Minibinder design against a TnsA endonuclease-like protein

The target was a TnsA endonuclease-like protein from Paracoccaceae, possibly a single domain of it.

Target sequence: MSVYTGPEYNPPKRSVAKRKVSVASTQHFCGQTVVPDGENGRIIVTESHLEFVWAIYLLTLPWVQTLEEQVLFMWVNDAGERVEKYFDFVIVTTDGRRIACEVKPVIRLESGRVVNELSQIAAQIGGTFDEVRLLTDEGLDAISRFNAETIYAMRGADAEADLAAEAVIGQLIGASTLADMTRCIGLGSRGMRALVRKIGKREITLCEHQRICGKSFVRKTGVSQ

Starting binder, 63 residues: SEEEEIRAKMEELKEALKEYVETGDEAVLEKVRYLIKELYLYASDEVEKAVNEAKKKIKEAEQ

In silico complex, binder last:
Amino acid sequence: MSVYTGPEYNPPKRSVAKRKVSVASTQHFCGQTVVPDGENGRIIVTESHLEFVWAIYLLTLPWVQTLEEQVLFMWVNDAGERVEKYFDFVIVTTDGRRIACEVKPVIRLESGRVVNELSQIAAQIGGTFDEVRLLTDEGLDAISRFNAETIYAMRGADAEADLAAEAVIGQLIGASTLADMTRCIGLGSRGMRALVRKIGKREITLCEHQRICGKSFVRKTGVSQ
Amino acid sequence: SEEEEIRAKMEELKEALKEYVETGDEAVLEKVRYLIKELYLYASDEVEKAVNEAKKKIKEAEQ
């Protein structure tokens, strides 16, 4: 699948400073994104579109520090055999917890096999992980999915617009619409795209659970009401 | 002006959609998807109508 990110956007290069590589073999790559890891970040690669959407969504959450992909865990099955489990993600939280995640569409859960296997694995995680979680297509509502995809689409940095957006955000008292803030920035659509990036970086937050648009109200993130 | 930018983006969407329907090029489809997301930020009735028509044509081309 080809990726288009906007007329003036060049995708980030692979980071060579640090690399945490899944040892899982895969024949398909369905998307790439950059996660926090040191100064330069780290490229992760997902094996399905559902995994990709969950990854970009999770990275918008304030309690998520980063993700690790394709994480190996050894467990003992019903037959007493040591077997490999590759988790699709491990969420590393800001308070240091590690949540191992398996991503599956709900239709793949109908037999009960996946849930039964994950229950057995969860009983064996000990201190390696704090939790095992199953992420499904039904677990990600349409608004959250739309917003994550919008933030991802607007990810291309624009130094002038991003700096101008930062200045307007710095003067923000209470809530304002994205359209009004875009006018204050004075760079047209570049300003709007910069504000969407600031939502993704959690510098501003939507006041309501709604699709991101010019009518959406935002406030500074972390400002108590 | 913002209205001129929106109109230009809508025209760009129409052109990209035509190209996708004619070629099936996945890079063009991703451009169409990007333009849809960007246009939705402006949240007008005209934009929503254009976006809905584009989504319908994409589904028809993918059958």
């Amino acid at each position: 699948m080809s990726v288009y990110t906007g007329p003036e956007y060049n995708p980030p290069k692979r980071s060579v400073a640090k690399r945490k590589v899944s040892v899982a073999s895969t024949q398909h790559f369905c998307g790439q994104t950059v996660v926090p890891d040191g100064e330069n970040g780290r490229i992760i690669v997902t094996e399905s579109h559902l995994e990709f959407v969950w990854a970009i969504y999770l990275l918008t959450l304030p309690w998520v520090q980063t993700l690790e992909e394709q994480v190996l865990f050894m467990w003992v099955n019903d037959a007493g055999e040591r077997v490999e489990k590759y988790f699709d993600f491990v969420i590393v939280t800001t308070d240091g917890r590690r949540i191992a995640c398996e991503v599956k569409p709900v239709i793949r859960l109908e037999s009960g096999r996946v849930v039964n296997e994950l229950s057995q694995i969860a009983a064996q995680i000990g201190g390696t992980f704090d939790e095992v979680r199953l992420l499904t297509d039904e677990g990600l509502d349409a608004i959250s999915r739309f917003n994550a995809e919008t933030i991802y689409a607007m990810r291309g940095a624009d130094a002038e617009a991003d700096l101008a957006a930062e200045a307007v955000i710095g003067q923000l008292i209470g809530a304002s619409t994205l359209a009004d803030m875009t006018r204050c920035i004075g760079l047209g659509s570049r300003g709007m795209r910069a504000l969407v990036r600031k939502i993704g970086k959690r510098e501003i937050t939507l006041c309501e659970h709604q699709r991101i648009c010019g009518k959406s109200f935002v406030r500074k993130t972390g400002v108590s009401q | 002006s913002e209205e001129e930018e929106i109109r230009a983006k809508m025209e760009e969407l129409k052109e990209a959609l035509k190209e996708y329907v004619e070629t099936g090029d996945e890079a063009v489809l991703e451009k169409v998807r990007y333009l849809i997301k960007e246009l939705y930020l402006y949240a007008s009735d005209e934009v929503e109508k254009a976006v809905n028509e584009a989504k319908k044509k994409i589904k028809e081309a993918e059958q």

The target's site combined helical residues, including Phe146, Glu149, Met154, Met192, Arg193 and Val196, with a loop running from Ile212 to Lys215. The binder met it mainly through its second helix. All structures were computed, and every statement about binding came from a predicted assessment of the interface, not from measurement. Each variant was compared with the template, the best design up to that point.

1. E30D/L41Y was predicted to make the binder stick less tightly. In the template, binder Leu41 lay against target Met192, Val196 and Ile212, with a backbone hydrogen bond to Gly214, while binder Glu30 only grazed target Tyr4. The variant could not be placed reliably. A large, polar-tipped tyrosine may have fitted that hydrophobic patch poorly, though the edits were not separated.

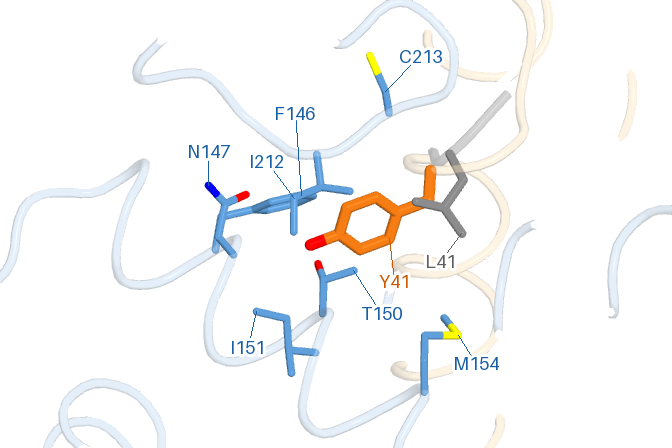
L41Y overlaid on the template pose near target Met154, Ile212 and Cys213, with the old side chain gray, the new one orange and target residues blue. Each close-up shows one of several predicted models, with close polar atoms joined by dashes; some don't hold up in repeat predictions, and the text doesn't count them.

2. E26K/Y40Q moved predicted binding sharply upward and became the template. On the second helix, Tyr40 had rested on target Phe146 and Arg211 and hydrogen-bonded to the latter; Gln40 kept only Phe146. Binder position 26 made no lasting contact with either side chain. Lost contacts did not explain the gain, although a smaller polar residue may have let the helix settle more comfortably.

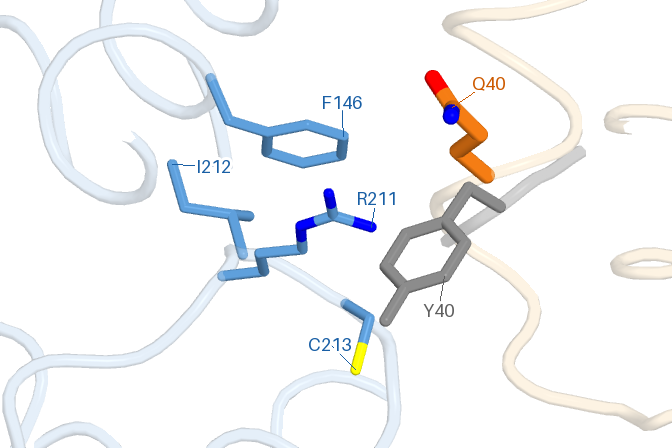
Y40Q beside target Phe146, Arg211, Ile212 and Cys213.

3. E12A/Y34F/V47A probably enhanced recognition of the target, per the model, and was carried forward. Binder Tyr34 had lain on target Ala153 and Met154, and Phe34 added Arg193. Dropping the hydroxyl plausibly suited this largely nonpolar surface, but the edit was not isolated. Positions 12 and 47, on the first and third helices, stayed off the interface. Binder Lys9 gained a hydrogen bond to target Ser189 as binder Glu5 lost its bond to that residue's backbone.

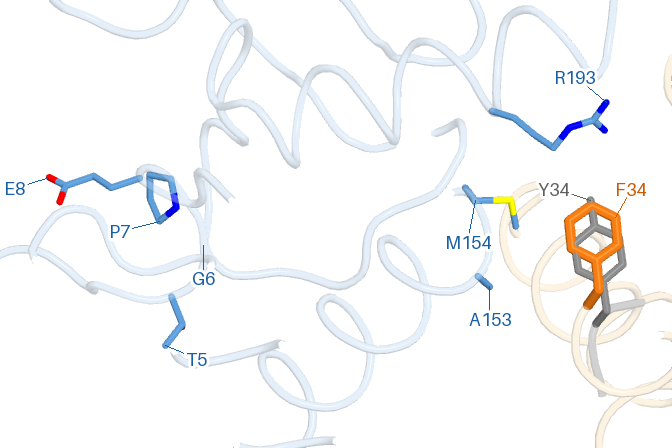
Y34F beside target Ala153, Met154 and Arg193.

4. E5N/A43G/E48K rendered the binder far less potent in the prediction. Ala43, in a binder loop, had sat against target Cys213 and Lys215. Binder Glu5 had only brushed target Gly188 and Ser189, as had Glu48 with target Arg211. No dependable pose emerged. Glycine may have cost packing and loosened the loop, and Lys48 may have been repelled by Arg211.

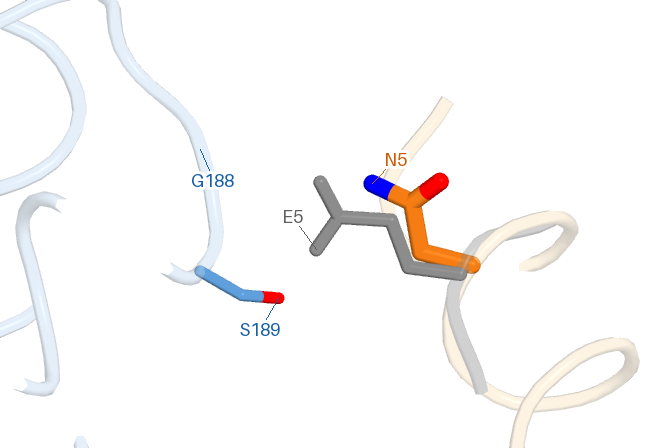
E5N overlaid on the template pose near target Gly188 and Ser189.

5. E5Q/Q40L/L41E was, in short, predicted to be much worse. The edits altered binder Gln40 on target Phe146, Leu41 on the hydrophobic patch and the peripheral Glu5, and the binder's placement became uncertain. Burying a carboxylate among methionine, valine and isoleucine side chains is costly, which made L41E the likeliest cause.

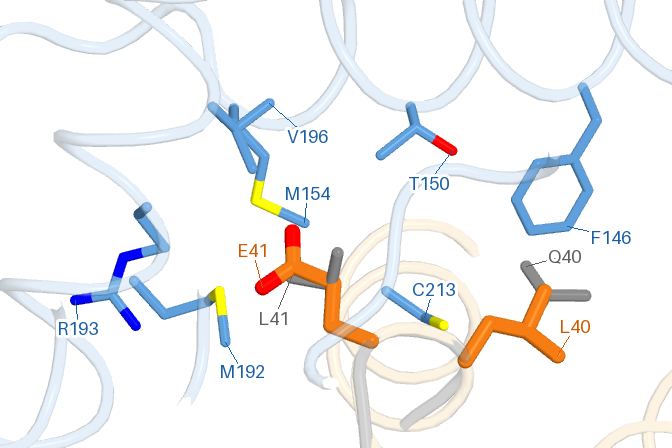
L41E/Q40L overlaid on the template pose near target Phe146, Met192 and Val196.

6. After R33E/E38Q/L41F, the binder showed a large loss in predicted affinity. Binder Glu38 had packed against target Met154 and formed a salt bridge with Arg193, whereas binder Arg33 had no regular partner. The model found no convincing pose. Neutral glutamine could not keep the charge pair, and phenylalanine may have crowded the space used by Leu41.

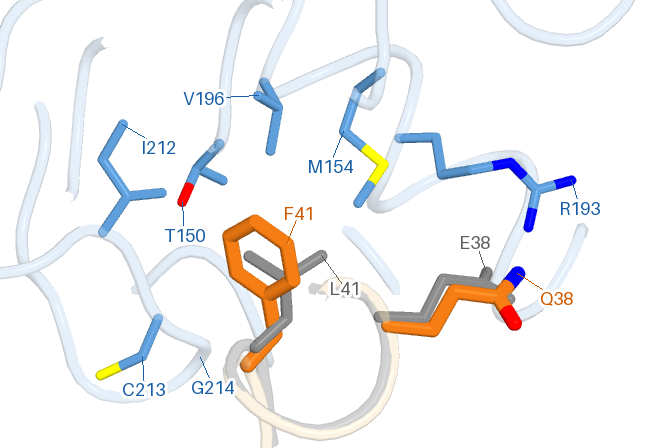
L41F/E38Q overlaid on the template pose near target Met154, Arg193, Val196 and Ile212.

7. A12E/F34Y/Q40Y, which restored three starting residues, was predicted to make the binder stick far less tightly. Binder Tyr34 lost target Arg193, while Tyr40 reached beyond Phe146 to Arg211, Ile212 and Cys213; position 12 remained out of contact. The binder shifted, its Lys37 met Phe146, and the hydrogen bond to target Ser189 passed from Lys9 back to Glu5. The broader reach of Tyr40 may have come at the expense of fit elsewhere.

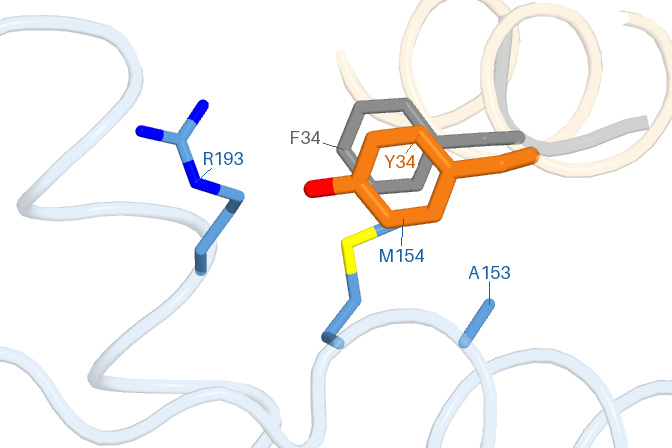
F34Y beside target Ala153, Met154 and Arg193.

8. For E38D/L41F, the direction of predicted binding was downward. The shorter binder Asp38 kept the salt bridge to target Arg193 but no longer touched Met154. Phe41 retained Met192 and the backbone bond to Gly214, but traded Val196 and Ile212 for Leu178, Cys213 and Gly214. In the shifted pose, binder Phe34 left Met154 and Ala43 left Cys213. Keeping charge and hydrophobicity was apparently not enough when the shapes changed.

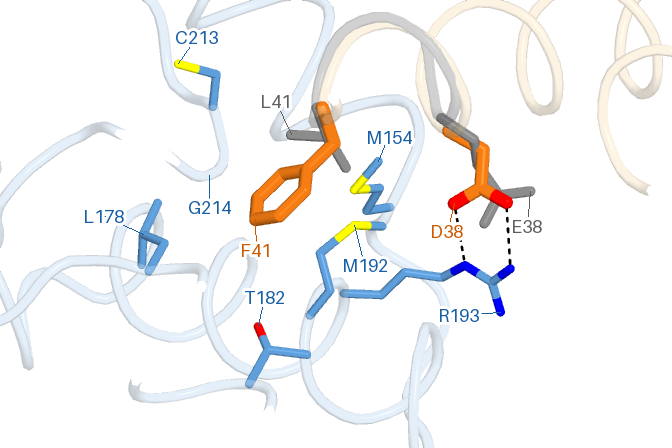
L41F/E38D among target Met154, Leu178, Met192, Arg193 and Cys213.

9. E15K/L29M/R33V likely improved recognition in the model and became the template. None of these positions, one on the first helix and two on the second, held a persistent target contact before or after. The pose moved, however, and binder Lys37 gained a hydrogen bond to target Thr150. The benefit seemed indirect and could not be assigned to one edit.

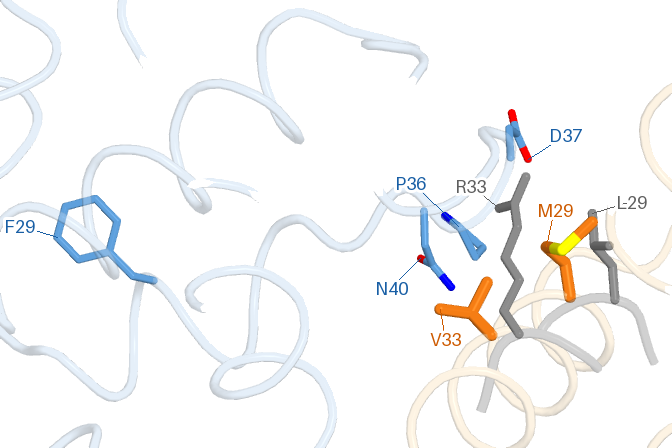
R33V/L29M with target Phe29, Pro36, Asp37 and Asn40.

10. M29L/V33E/I36L left the binder less potent, as modelled. All three second-helix positions lacked stable target contacts in both designs, yet the binder moved and its Lys37 lost the bond to target Thr150. The edits may have altered how the helix was presented, though the contacts did not show how.

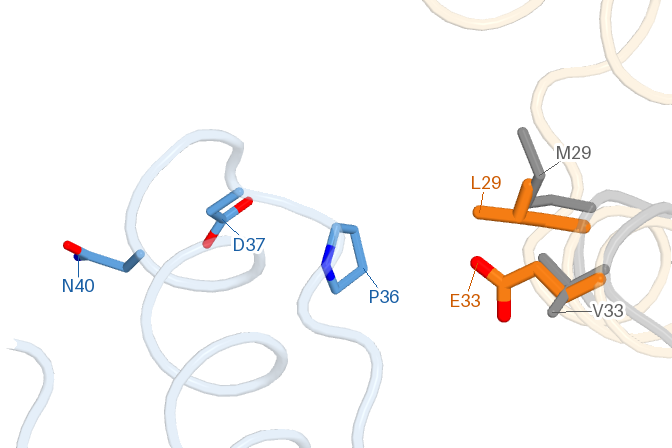
V33E/M29L with target Pro36, Asp37 and Asn40.

11. E5N/K26R/F34P came out far worse in the prediction. Binder Phe34 had covered target Met154 and Arg193, while Glu5 was marginal and Lys26 had no steady partner. The variant's position on the target was unresolved. Proline removes both the aromatic ring and a backbone hydrogen-bond donor, so it probably disturbed the main binding helix.

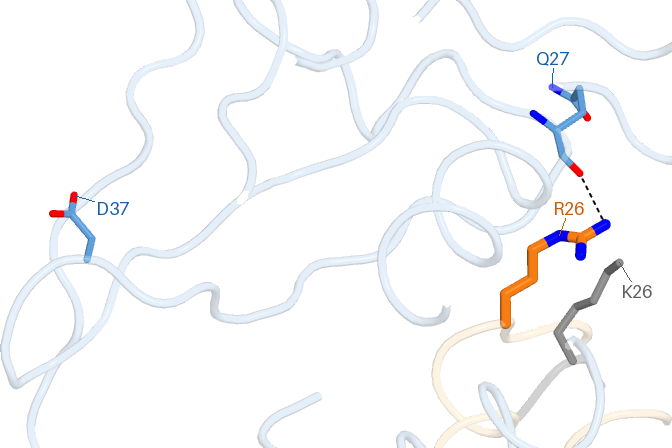
K26R with target Gln27 and Asp37.

12. With K37N/Q40W/I58K, expected affinity fell well below the template's. Binder Lys37 had stretched across target Glu149, Thr150 and Ala153, hydrogen-bonding to Thr150, and Gln40 had touched Phe146. No trustworthy pose remained. Asparagine may have been too short and tryptophan too bulky. Ile58 had no target contact, but a charge there could have unsettled the third helix.

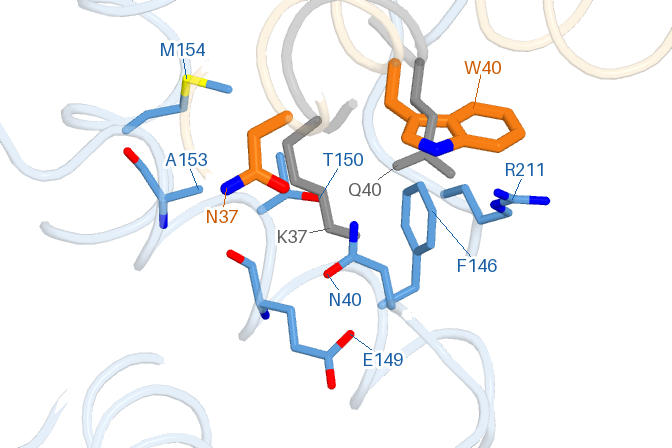
Q40W/K37N overlaid on the template pose near target Phe146, Glu149, Thr150 and Ala153.

13. M29K/F34V/K55Y was predicted to loosen the binder's grip greatly. Where binder Phe34 had rested on target Met154 and Arg193, Val34 merely skimmed Ala153. Positions 29 and 55 stayed off the interface, the pose changed, and binder Lys37 lost its bond to target Thr150. Valine was probably too small to replace the ring, and it also favors helices less.

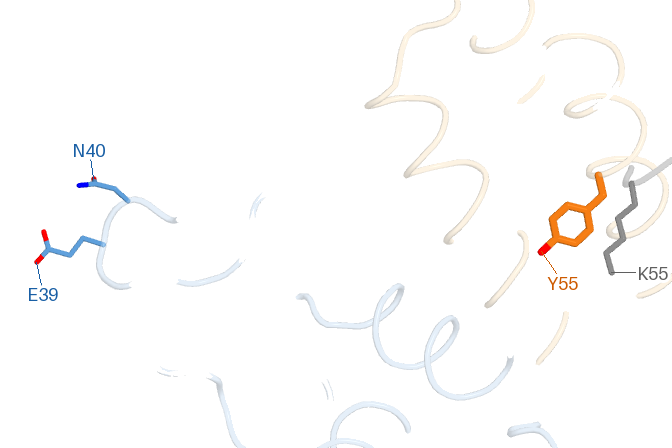
K55Y with target Glu39 and Asn40.

14. M29L/K37I sent predicted binding downward. Binder Ile37 kept target Thr150 and Ala153 and added Met154, but gave up Glu149 and the hydrogen bond; position 29 again made no contact. As the pose shifted, binder Phe34 gained Ala153 while Glu38 stopped packing against Met154 and Arg193. This partly polar stretch seemed to prefer lysine's long chain and charged tip, though M29L may have contributed.

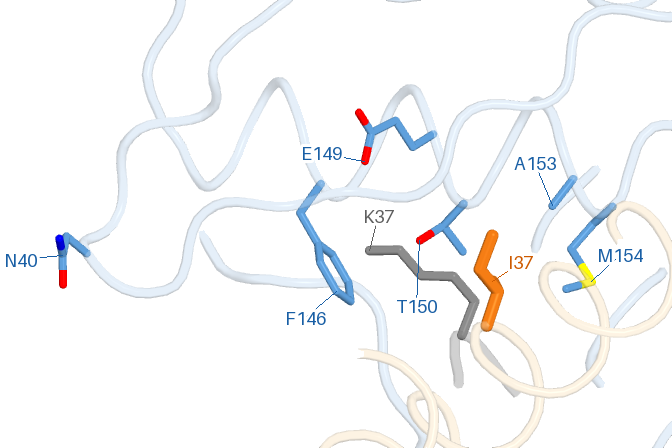
K37I beside target Glu149, Thr150, Ala153 and Met154.

15. I36M/E38K/I58V probably impaired recognition severely, according to the model. Binder Glu38 had packed on target Met154 and Arg193 and paired with the arginine's charge, while neither isoleucine had a regular target contact. The variant could not be docked with confidence. Lysine would have turned that attraction into repulsion, the most plausible explanation.

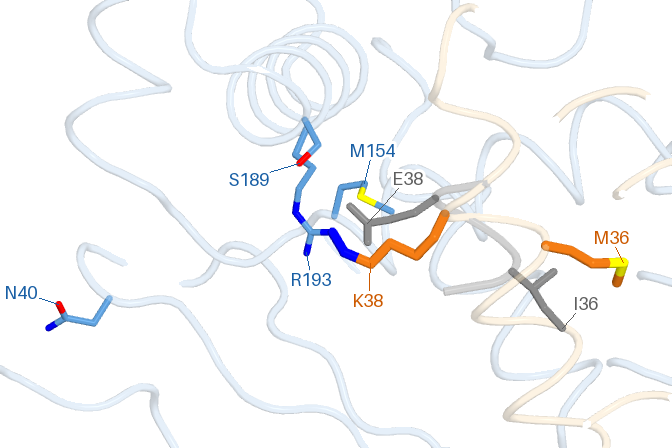
E38K/I36M with target Asn40, Met154, Ser189 and Arg193.

16. V33R/E38A made the binder much less potent in the computation. Binder Val33 had no lasting contact, but alanine at position 38 removed the carboxylate facing target Arg193 and most of the side chain lying on Met154. No reliable pose was found. The result suggested that the acidic group mattered, although V33R was not tested separately.

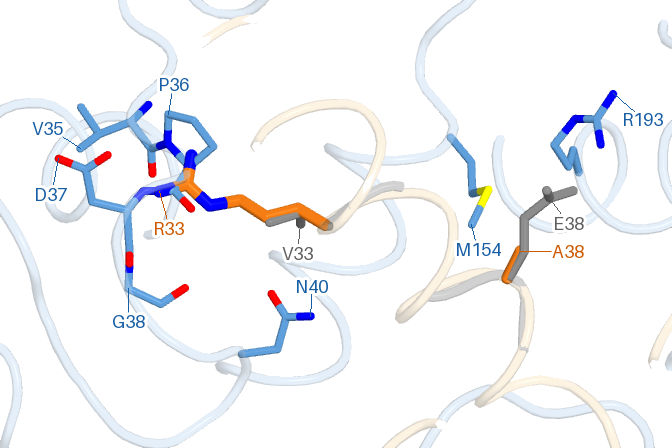
E38A/V33R overlaid on the template pose near target Asp37, Met154 and Arg193.

The best design overall was variant 9, which carried E12A/E15K/E26K/L29M/R33V/Y34F/Y40Q/V47A. It had a confidently modelled interface and was predicted to bind far better than the starting design.

Final sequence: SEEEEIRAKMEALKKALKEYVETGDKAVMEKVVFLIKELQLYASDEAEKAVNEAKKKIKEAEQ

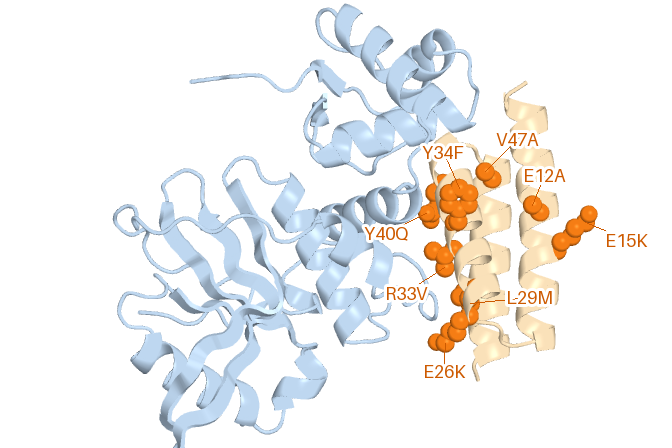
The final complex, with the target pale blue, the binder pale orange and side chains that differ from the start shown as orange spheres.

The predictions favored an intact second helix carrying the interface through five binder positions, although every inference came from combined edits. Position 34 suited phenylalanine against target Met154 and Arg193. Position 37 suited a long lysine spanning Glu149, Thr150 and Ala153. Position 38 suited glutamate, long enough to lie on Met154 while pairing with Arg193. Position 40 suited a modest polar glutamine beside Phe146. Position 41 suited leucine among Met154, Met192, Val196 and Ile212, with its backbone bonded to Gly214. At the edges, binder Ala43 met target Cys213 and Lys215, and binder Lys9 bonded to Ser189 despite lying near the like-charged Arg193.

The predictions disfavored variants with tyrosine, valine or proline at binder position 34, shorter uncharged residues at 37, anything tried in place of glutamate at 38, leucine or large aromatics at 40, aromatics or glutamate at 41, and glycine at 43. Edits away from the interface also moved the modelled pose, so they were not safely treated as neutral.